# Mutating a nanobody against a putative Ilumatobacter methyltransferase

Target, a putative methyltransferase from Ilumatobacter (possibly one domain): MPQGLRVAESPTGAGRGVFATQPFAAGDEIERCPMLIAEEGNEEELEAGAVGYVFGWGDGQTALALGYGSLYNHSYSPNATTLETKDELVITATRDIAVGEEIYINYMGTAQEGVWFEVLD

Starting nanobody: QVQLVESGGGLVQAGGSLTLSCVASGRTSSRLIIGWFRQAPGKEREFVAAILLSLGITNYADSVKGRFTISRDDAKNTVYLQMNSLKPEETAVYYCAARYPGPGITLDSRYRYWGQGTQVTVSS

Here is the predicted structure of the unmutated complex.
């Protein structure tokens, strides 16, 4: 279970969401979601098997998020952002997040619109 | 496999309007993001707008905000790009593209499926 997080019904009416159970400061890592990346040629099989709960990954690849990666709700003014590493989706706070606050990302976000290897440590 | 077919391109005078259509077929999903890109002669391909089919969530390039509207039909396999107040520099081949959700929505390398393109010419 990801630490400092819980899943509950979102008051926005968007179904379930991810909520902080500990404070996060701007820049803190919230969750590091391992990704099951489809091997070349298997993308459509993963898409079908995961009932469409997949992410686009890298250069035209498809991946399935583990952890709470698929449960964060959308906001155009989010308090977190997503970063793609080689094999993880990293959720990072973009401002301070209080206990009990819902964590949002922008589903149409532009993070990592440089080269991916500059994000890796 | 997803196939994308654009239509609606053509010649239009500056200040005019044009609507592009993108029809997705094959193994489609409501979780697809459909995006529009354009490539003017001698320039790199650039992002225009995108929409998530299931939720209607959108993103627009700054250069088109307020003038272009991306929308979907109720059947969710057709996407429209309404282009108003067109400028001559918006003359380009417009491409429809598709991907699943993830970072880098404006990066063409992140889109897995592509249409053949439709020409839009804006005369001054």
């Amino acid at each position: 279970m990801p630490q400092g997080l819980r899943v509950a019904e979102s008051p926005t009416g968007a179904g379930r969401g991810v909520f902080a159970t500990q404070p996060f400061a701007a820049g803190d890592e919230i969750e590091r979601c391992p990704m099951l990346i489809a091997e070349e040629g298997n993308e459509e099989e993963l898409e079908a098997g995961a009932v469409g709960y997949v992410f686009g990954w890298g250069d035209g690849q498809t991946a399935l998020a583990l952890g709470y990666g698929s449960l964060y709700n959308h906001s155009y003014s989010p308090n977190a952002t997503t970063l793609e590493t080689k094999d993880e989706l990293v959720i990072t706070a973009t401002r301070d997040i209080a206990v009990g606050e819902e964590i949002y990302i922008n589903y149409m976000g532009t993070a990592q619109e440089g080269v991916w290897f500059e994000v890796l440590d | 496999q997803v196939q994308l077919v654009e239509s609606g391109g053509g010649l239009v005078q500056a200040g005019g309007s044009l609507t592009l259509s993108c029809v997705a077929s094959g193994r489609t999903s409501s979780r697809l993001i459909i995006g529009w890109f354009r490539q003017a002669p001698g320039k790199e391909r650039e992002f225009v707008a995108a929409i998530l089919l299931s939720l209607g969530i959108t993103n627009y390039a700054d250069s088109v905000k307020g003038r272009f509207t991306i929308s979907r039909d109720d059947a969710k396999n057709t996407v429209y790009l309404q282009m108003n107040s067109l400028k001559p520099e918006e003359t380009a081949v417009y491409y429809c593209a598709a991907r699943y959700p993830g970072p880098g929505i404006t990066l063409d390398s992140r889109y897995r499926y592509w249409g053949q393109g439709t020409q839009v010419t804006v005369s001054s």

One side of the target site is acidic, with Glu43, Glu44, Glu47 and Asp59 around a stretch running from Gly52 to Gly60. Elsewhere the target offers His74, Tyr76, Tyr107 and Met108 for packing, along with polar Thr82 and Glu84.

All structures and binding effects here are computed, not measured. Numbering runs sequentially along each chain, without an antibody scheme. Mutations are always in the binder, and each variant is built on the best design so far, the incumbent.

## Arg31Asn + Leu55Lys

Problem: In CDR1, Arg31 hydrogen-bonds to the target backbone at Gly52 and Val54 and lies against Tyr53. In CDR2, Leu55 touches target Tyr107. Would Arg31Asn + Leu55Lys disrupt binding?

Solution: No, predicted binding looks undisturbed, and the incumbent stays. Asn31 still bonds to target Val54 and Lys55 still meets target Tyr107, which may be enough.

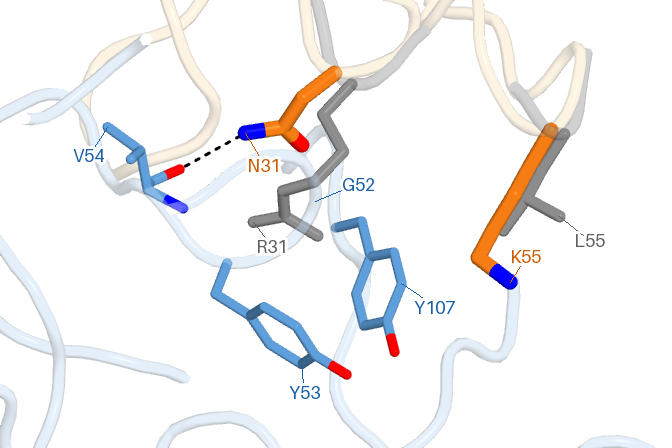
Arg31Asn + Leu55Lys near target Gly52, Tyr53, Val54 and Tyr107, with old side chains gray, new ones orange and target residues blue. In every panel, a dashed line is a polar contact in that particular model; the description keeps to bonds found in a majority of the models.

## Gly104Thr

Problem: Consider Gly104Thr, at a CDR3 glycine that makes backbone hydrogen bonds with target Gly109 and Ala111. Does it raise, lower or preserve binding?

Solution: It lowers predicted binding. Thr104 touches target Glu113, but both bonds disappear. A branched side chain probably prevents the close backbone approach that glycine allows.

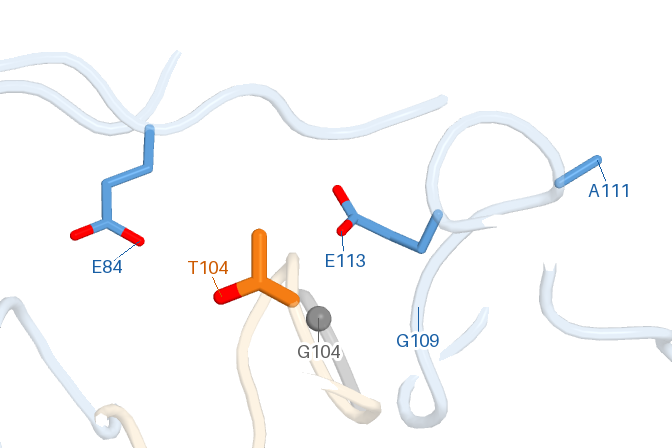
Gly104Thr near target Gly109, Ala111 and Glu113.

## Ser109Asp

Problem: Ser109 in CDR3 hydrogen-bonds to target Asp59 and pairs backbones with target Gly60. Good or bad for binding: Ser109Asp?

Solution: Bad, by prediction. The backbone bond survives, but a negative charge now sits beside target Asp59, likely replacing attraction with repulsion.

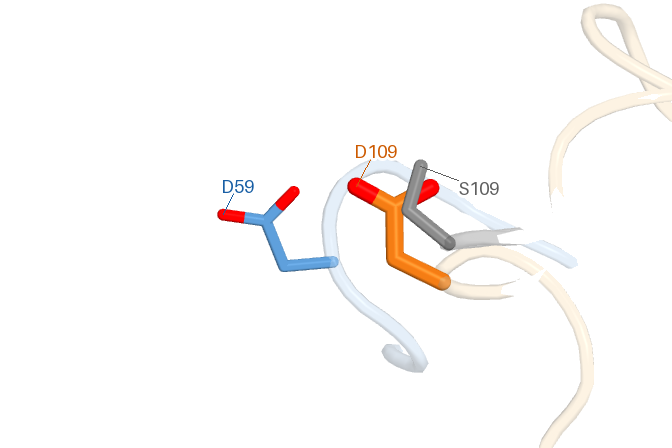
Ser109Asp beside target Asp59.

## Ile51Leu + Arg112Asn

Problem: Ile51 in CDR2 only grazes target Met108, while Arg112 in CDR3 forms salt bridges with target Glu43 and Glu47. Does Ile51Leu + Arg112Asn hold the target more firmly than the incumbent?

Solution: No, less firmly in the model, and no reliable pose emerges. Losing a positive charge beside the glutamates is a plausible cause, though the two mutations cannot be separated.

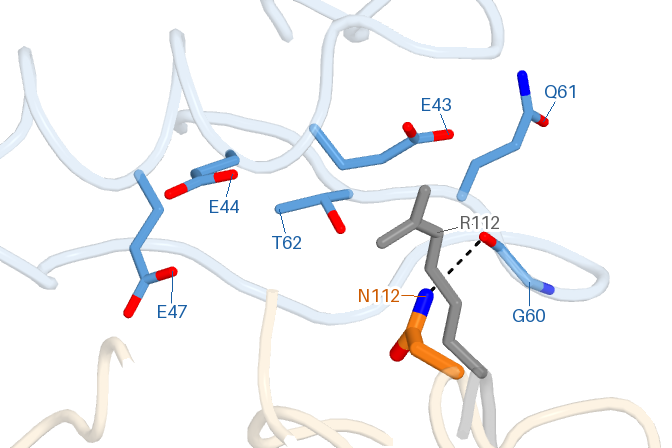
Arg112Asn near target Glu43, Glu47 and Gly60.

## Arg27Leu

Problem: Arg27 in CDR1 rests against target Ala48. Should the Arg27Leu variant bind worse than the incumbent?

Solution: No, it is expected to bind about the same, so the starting design remains. Leu27 makes no lasting contact, suggesting that the original one contributes little.

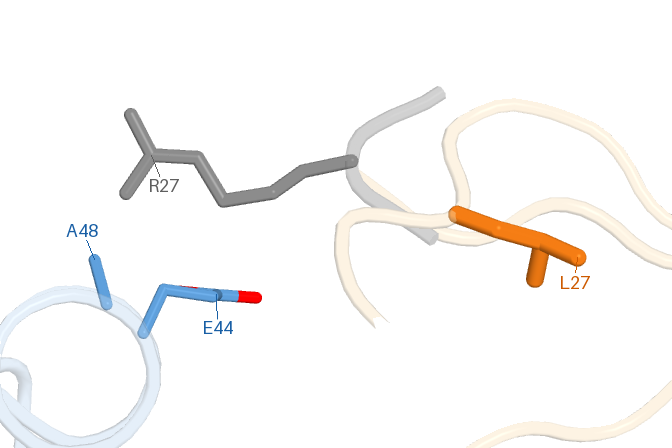
Arg27Leu near target Glu44 and Ala48.

## Leu52Ser + Ile57Arg

Problem: In CDR2, Leu52 brushes target Tyr107 and Met108, and Ile57 nestles against target His74, Tyr76 and Met108. Would Leu52Ser + Ile57Arg disrupt binding?

Solution: Yes, predicted binding is severely disrupted, and the binder's placement becomes uncertain. Two polar replacements, one long and charged, may suit this largely hydrophobic patch poorly.

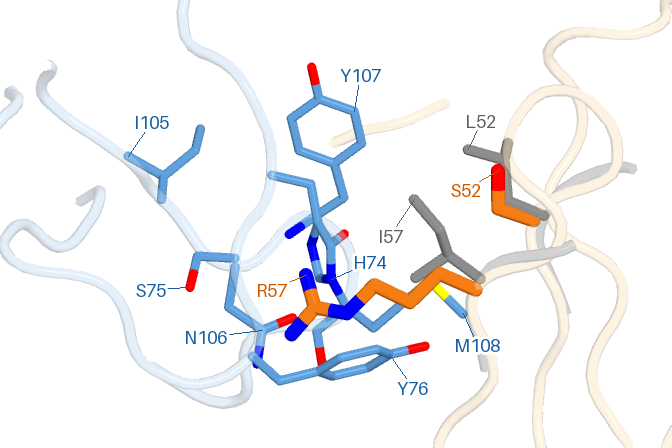
Leu52Ser + Ile57Arg overlaid on the incumbent's pose, near target His74, Tyr76, Tyr107 and Met108.

## Tyr100Asn

Problem: Consider Tyr100Asn, which replaces a CDR3 ring lying against target Glu47, Val54 and Phe55. Does binding rise, fall or hold?

Solution: It is predicted to fall. There is no trustworthy pose to inspect, but small, polar asparagine probably cannot cover the surface that the ring does.

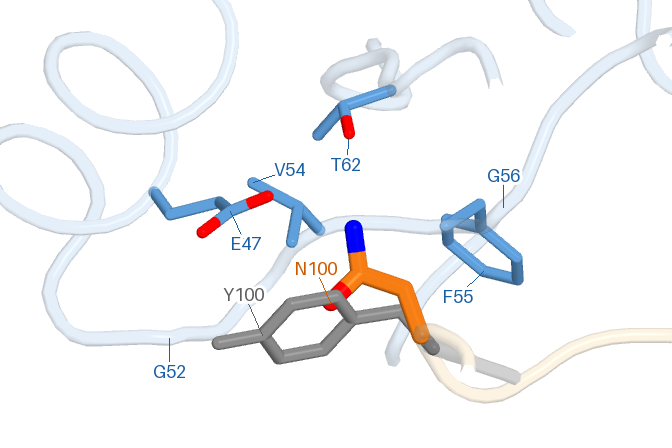
Tyr100Asn overlaid on the incumbent's pose, near target Glu47, Val54 and Phe55.

## Pro103Gln

Problem: Pro103 in CDR3 touches target Leu89. Is Pro103Gln good or bad for binding?

Solution: Good, by prediction, and this variant becomes the incumbent. Gln103 hydrogen-bonds to the side chain and backbone of target Thr82, bonds through its own backbone to target Glu84, and touches target Gly109. Glutamine supplies donors that proline lacks, which likely outweighs some contacts lost elsewhere.

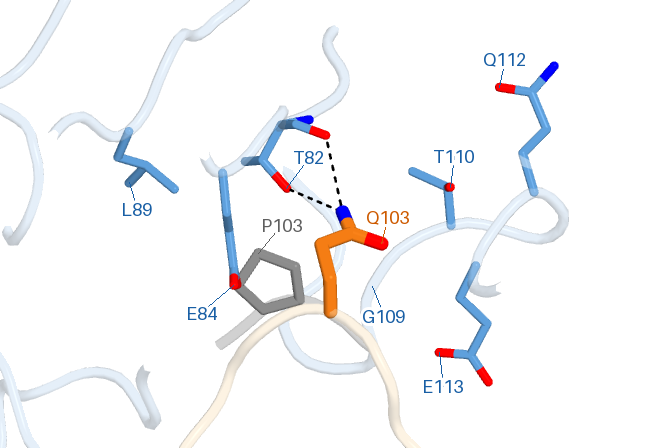
Pro103Gln near target Thr82, Glu84, Leu89 and Gly109.

## Ile33Met + Ile105Phe

Problem: Ile33 in CDR1 and Ile105 in CDR3 both press on target Met108. Does Ile33Met + Ile105Phe leave the target more firmly bound?

Solution: No, less firmly, as modelled. Both replacements still reach target Met108, and Phe105 adds contacts from target Gly109 to Ala111. However, binder Gly102 loses its backbone bonds to target Tyr107 and Gly109, so the new side chains may displace the loop.

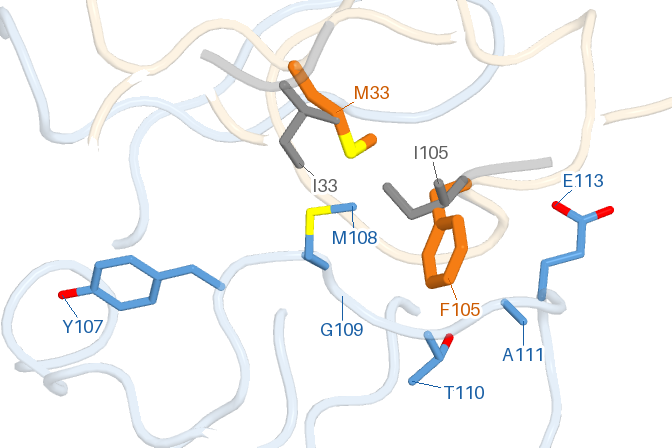
Ile33Met + Ile105Phe near target Tyr107 through Ala111.

## Arg31Asn + Leu52Asn

Problem: Arg31 now hydrogen-bonds to target Gly52, Val54 and Tyr107, and Leu52 leans on that same tyrosine. Should Arg31Asn + Leu52Asn bind worse than the incumbent?

Solution: Yes, it is expected to bind worse. Asn31 holds only target Gly52, and Asn52 has no stable partner. Since Arg31Asn is tolerated in an earlier pairing, losing leucine's packing is suspect, but the background differs too.

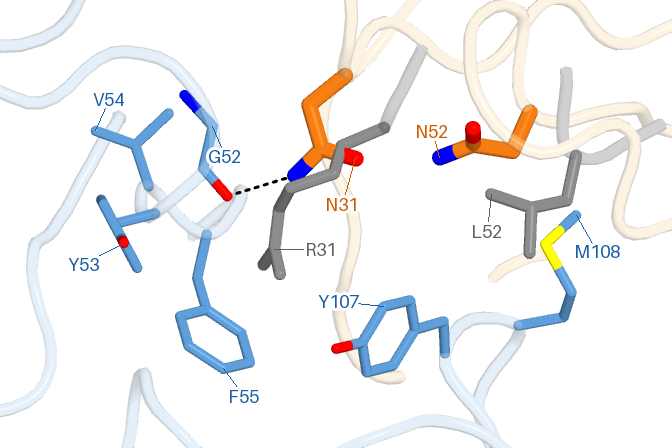
Arg31Asn + Leu52Asn near target Gly52, Val54 and Tyr107.

## Gly102Ser + Arg112Lys

Problem: In CDR3, Gly102 pairs backbones with target Tyr107 and Gly109, while Arg112 bridges target Glu43 and Glu47. Would Gly102Ser + Arg112Lys disrupt binding?

Solution: Yes, computed binding drops sharply, leaving no dependable pose. Serine may crowd the backbone pairing, or lysine, despite its charge, may fail to reproduce arginine's broad hydrogen bonding.

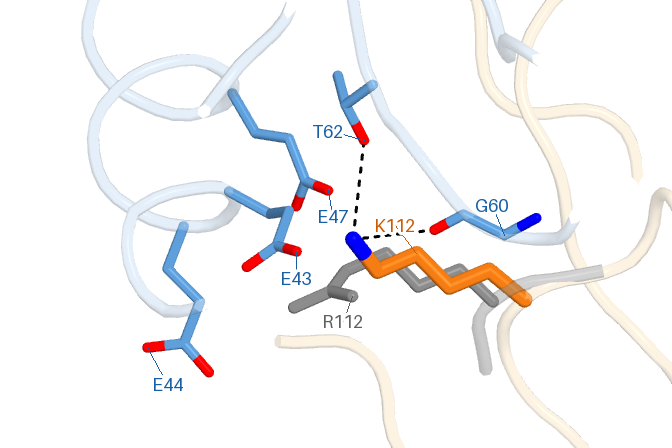
Arg112Lys near target Glu43, Glu47 and Gly60.

## Arg99Ile + Arg112Ser

Problem: Consider Arg99Ile + Arg112Ser in CDR3. Arg99 hardly reaches target Gly56, whereas Arg112 engages target Glu43, Glu47 and Gly60. Is binding raised, lowered or preserved?

Solution: Lowered, the prediction says. Ile99 remains peripheral, and Ser112 keeps a bond to the backbone of target Gly60 but cannot form salt bridges. Their loss is the likelier explanation.

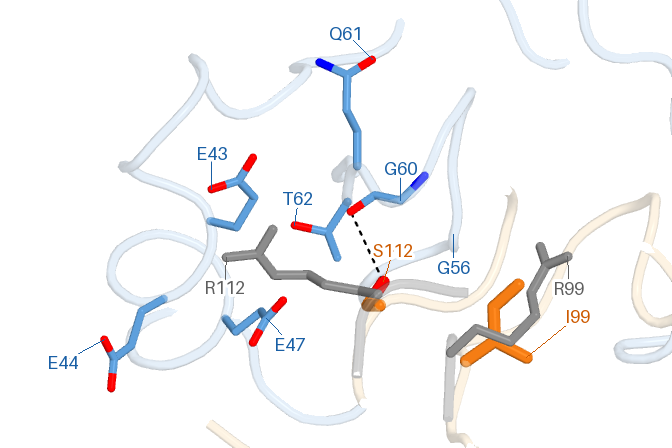
Arg99Ile + Arg112Ser near target Glu43, Glu47, Gly56 and Gly60.

## Tyr100Gln

Problem: Tyr100 now covers target Glu47, Gly52, Val54 and Phe55. Good or bad for binding: Tyr100Gln?

Solution: Bad, as computed. Gln100 retains only target Val54 and Phe55. With both amides falling short, this position seems to need the breadth of a ring.

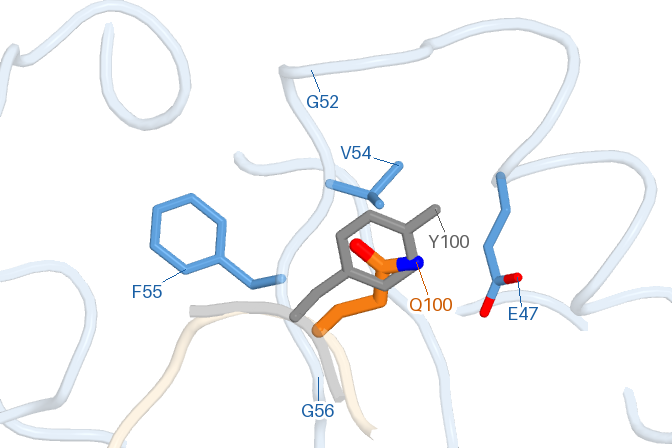
Tyr100Gln near target Glu47, Gly52, Val54 and Phe55.

## Ile33Met

Problem: Ile33 sits against target Met108. Does Ile33Met alone grip the target more firmly than the incumbent?

Solution: No, the predicted grip is far weaker. Met33 has no persistent contact, and hydrogen bonds vanish from binder Gly102 to target Gly109 and from binder Gln103 to the side chain of target Thr82. Compact isoleucine may brace this region, and Phe105 perhaps cushions its loss in the earlier pair.

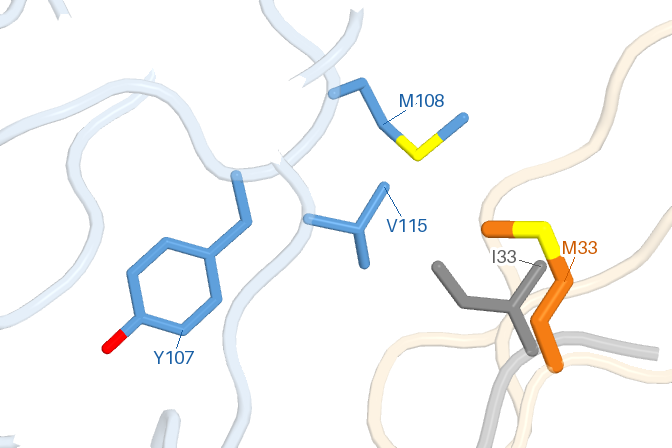
Ile33Met near target Tyr107, Met108 and Val115.

## Leu55Phe + Ser109Thr

Problem: Leu55 now touches target His74, and Ser109 bonds to target Asp59 and Gly60. Should Leu55Phe + Ser109Thr bind worse than the incumbent?

Solution: No, it is predicted to bind better, and both mutations are carried forward. Binder Phe55 keeps the contact with target His74, which binder Leu52 now joins. Thr109 retains the bond to target Gly60 but loses the one to Asp59. Improved CDR2 packing may explain the gain, although neither mutation is tested alone.

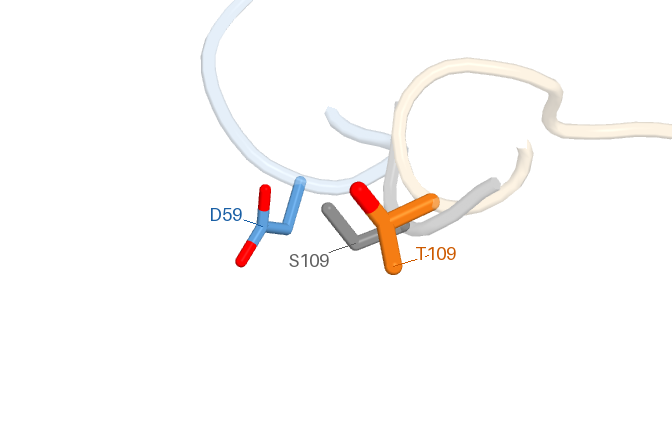
Ser109Thr beside target Asp59.

## Pro101Ala + Arg112Glu

Problem: In CDR3, Pro101 fits against target Phe55 and Tyr107 and pairs backbones with target Gly56. Arg112 forms a salt bridge with target Glu43. Would Pro101Ala + Arg112Glu disrupt binding?

Solution: Yes, modelled binding suffers greatly, and no convincing pose remains. Glutamate probably repels the acidic patch, while alanine may loosen the loop.

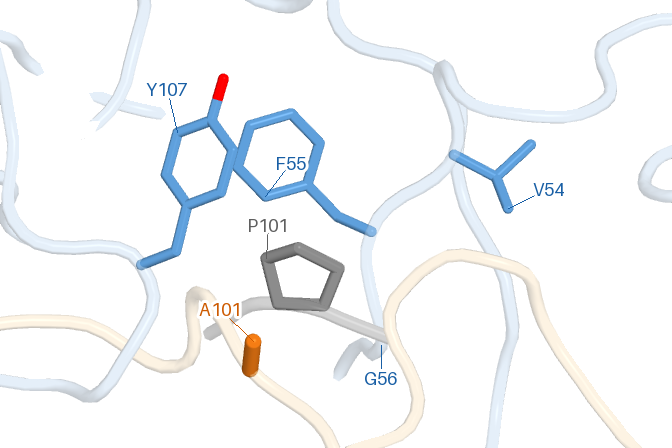
Pro101Ala near target Phe55, Gly56 and Tyr107.

## Ile57Pro

Problem: Consider Ile57Pro, at a CDR2 residue touching target His74, Tyr76 and Met108. Does it raise, lower or preserve binding?

Solution: It raises predicted binding and is kept. Pro57 makes no consistent target contact, while binder Thr109 gains a hydrogen bond to target Asp59. These contacts do not readily explain the gain, though proline might stiffen CDR2 favorably.

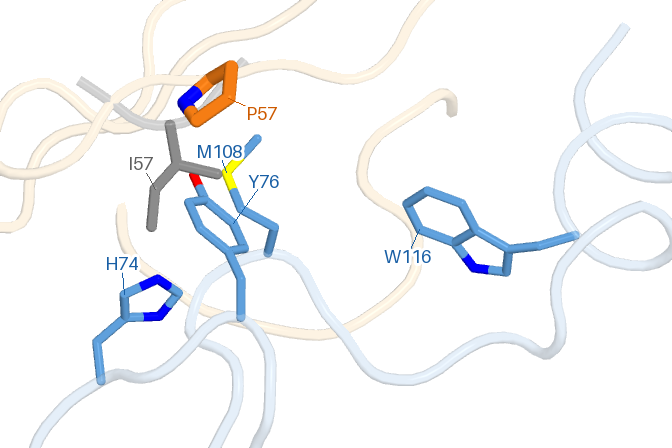
Ile57Pro near target His74, Tyr76, Met108 and Trp116.

## What this target wants from a binder

The best design carries Leu55Phe + Ile57Pro + Pro103Gln + Ser109Thr. It has a confidently modelled interface and is predicted to bind far better than the start.

Final sequence: QVQLVESGGGLVQAGGSLTLSCVASGRTSSRLIIGWFRQAPGKEREFVAAILLSFGPTNYADSVKGRFTISRDDAKNTVYLQMNSLKPEETAVYYCAARYPGQGITLDTRYRYWGQGTQVTVSS

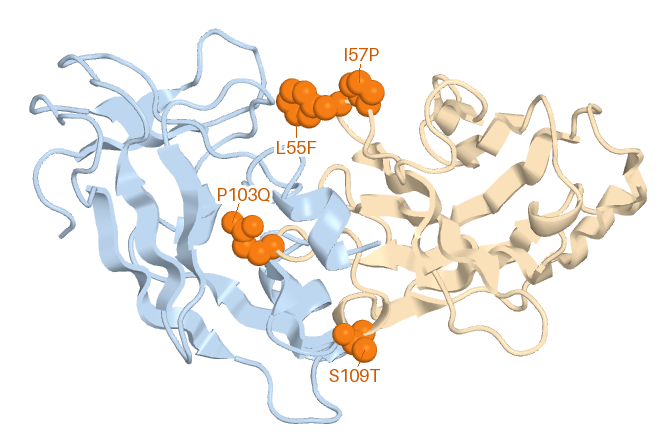
The final complex, with the target pale blue, the binder pale orange and the mutated side chains as orange spheres.

The predictions favor an interface carried by CDR3. They prefer a broad ring at binder position 100, over target Val54 and Phe55, and a hydrogen-bonding glutamine at 103, facing target Thr82. Binder Pro101 and Gly102 pair with the target backbone. Arginine at binder position 112 suits target Glu43 and Glu47: every variant replacing it fares worse, although each carries a second mutation.

Around target His74, Tyr76, Tyr107 and Met108, the favored design packs hydrophobic side chains from binder Ile33, Leu52, Phe55 and Ile105, with proline nearby at 57. A small hydroxyl side chain at binder position 109 suits target Asp59.

In the binder, the predictions disfavor negative charge facing the acidic patch, amides at 100, methionine at 33 and threonine in place of Gly104. They also caution against gaining side-chain contacts at the expense of CDR3's backbone hydrogen bonds.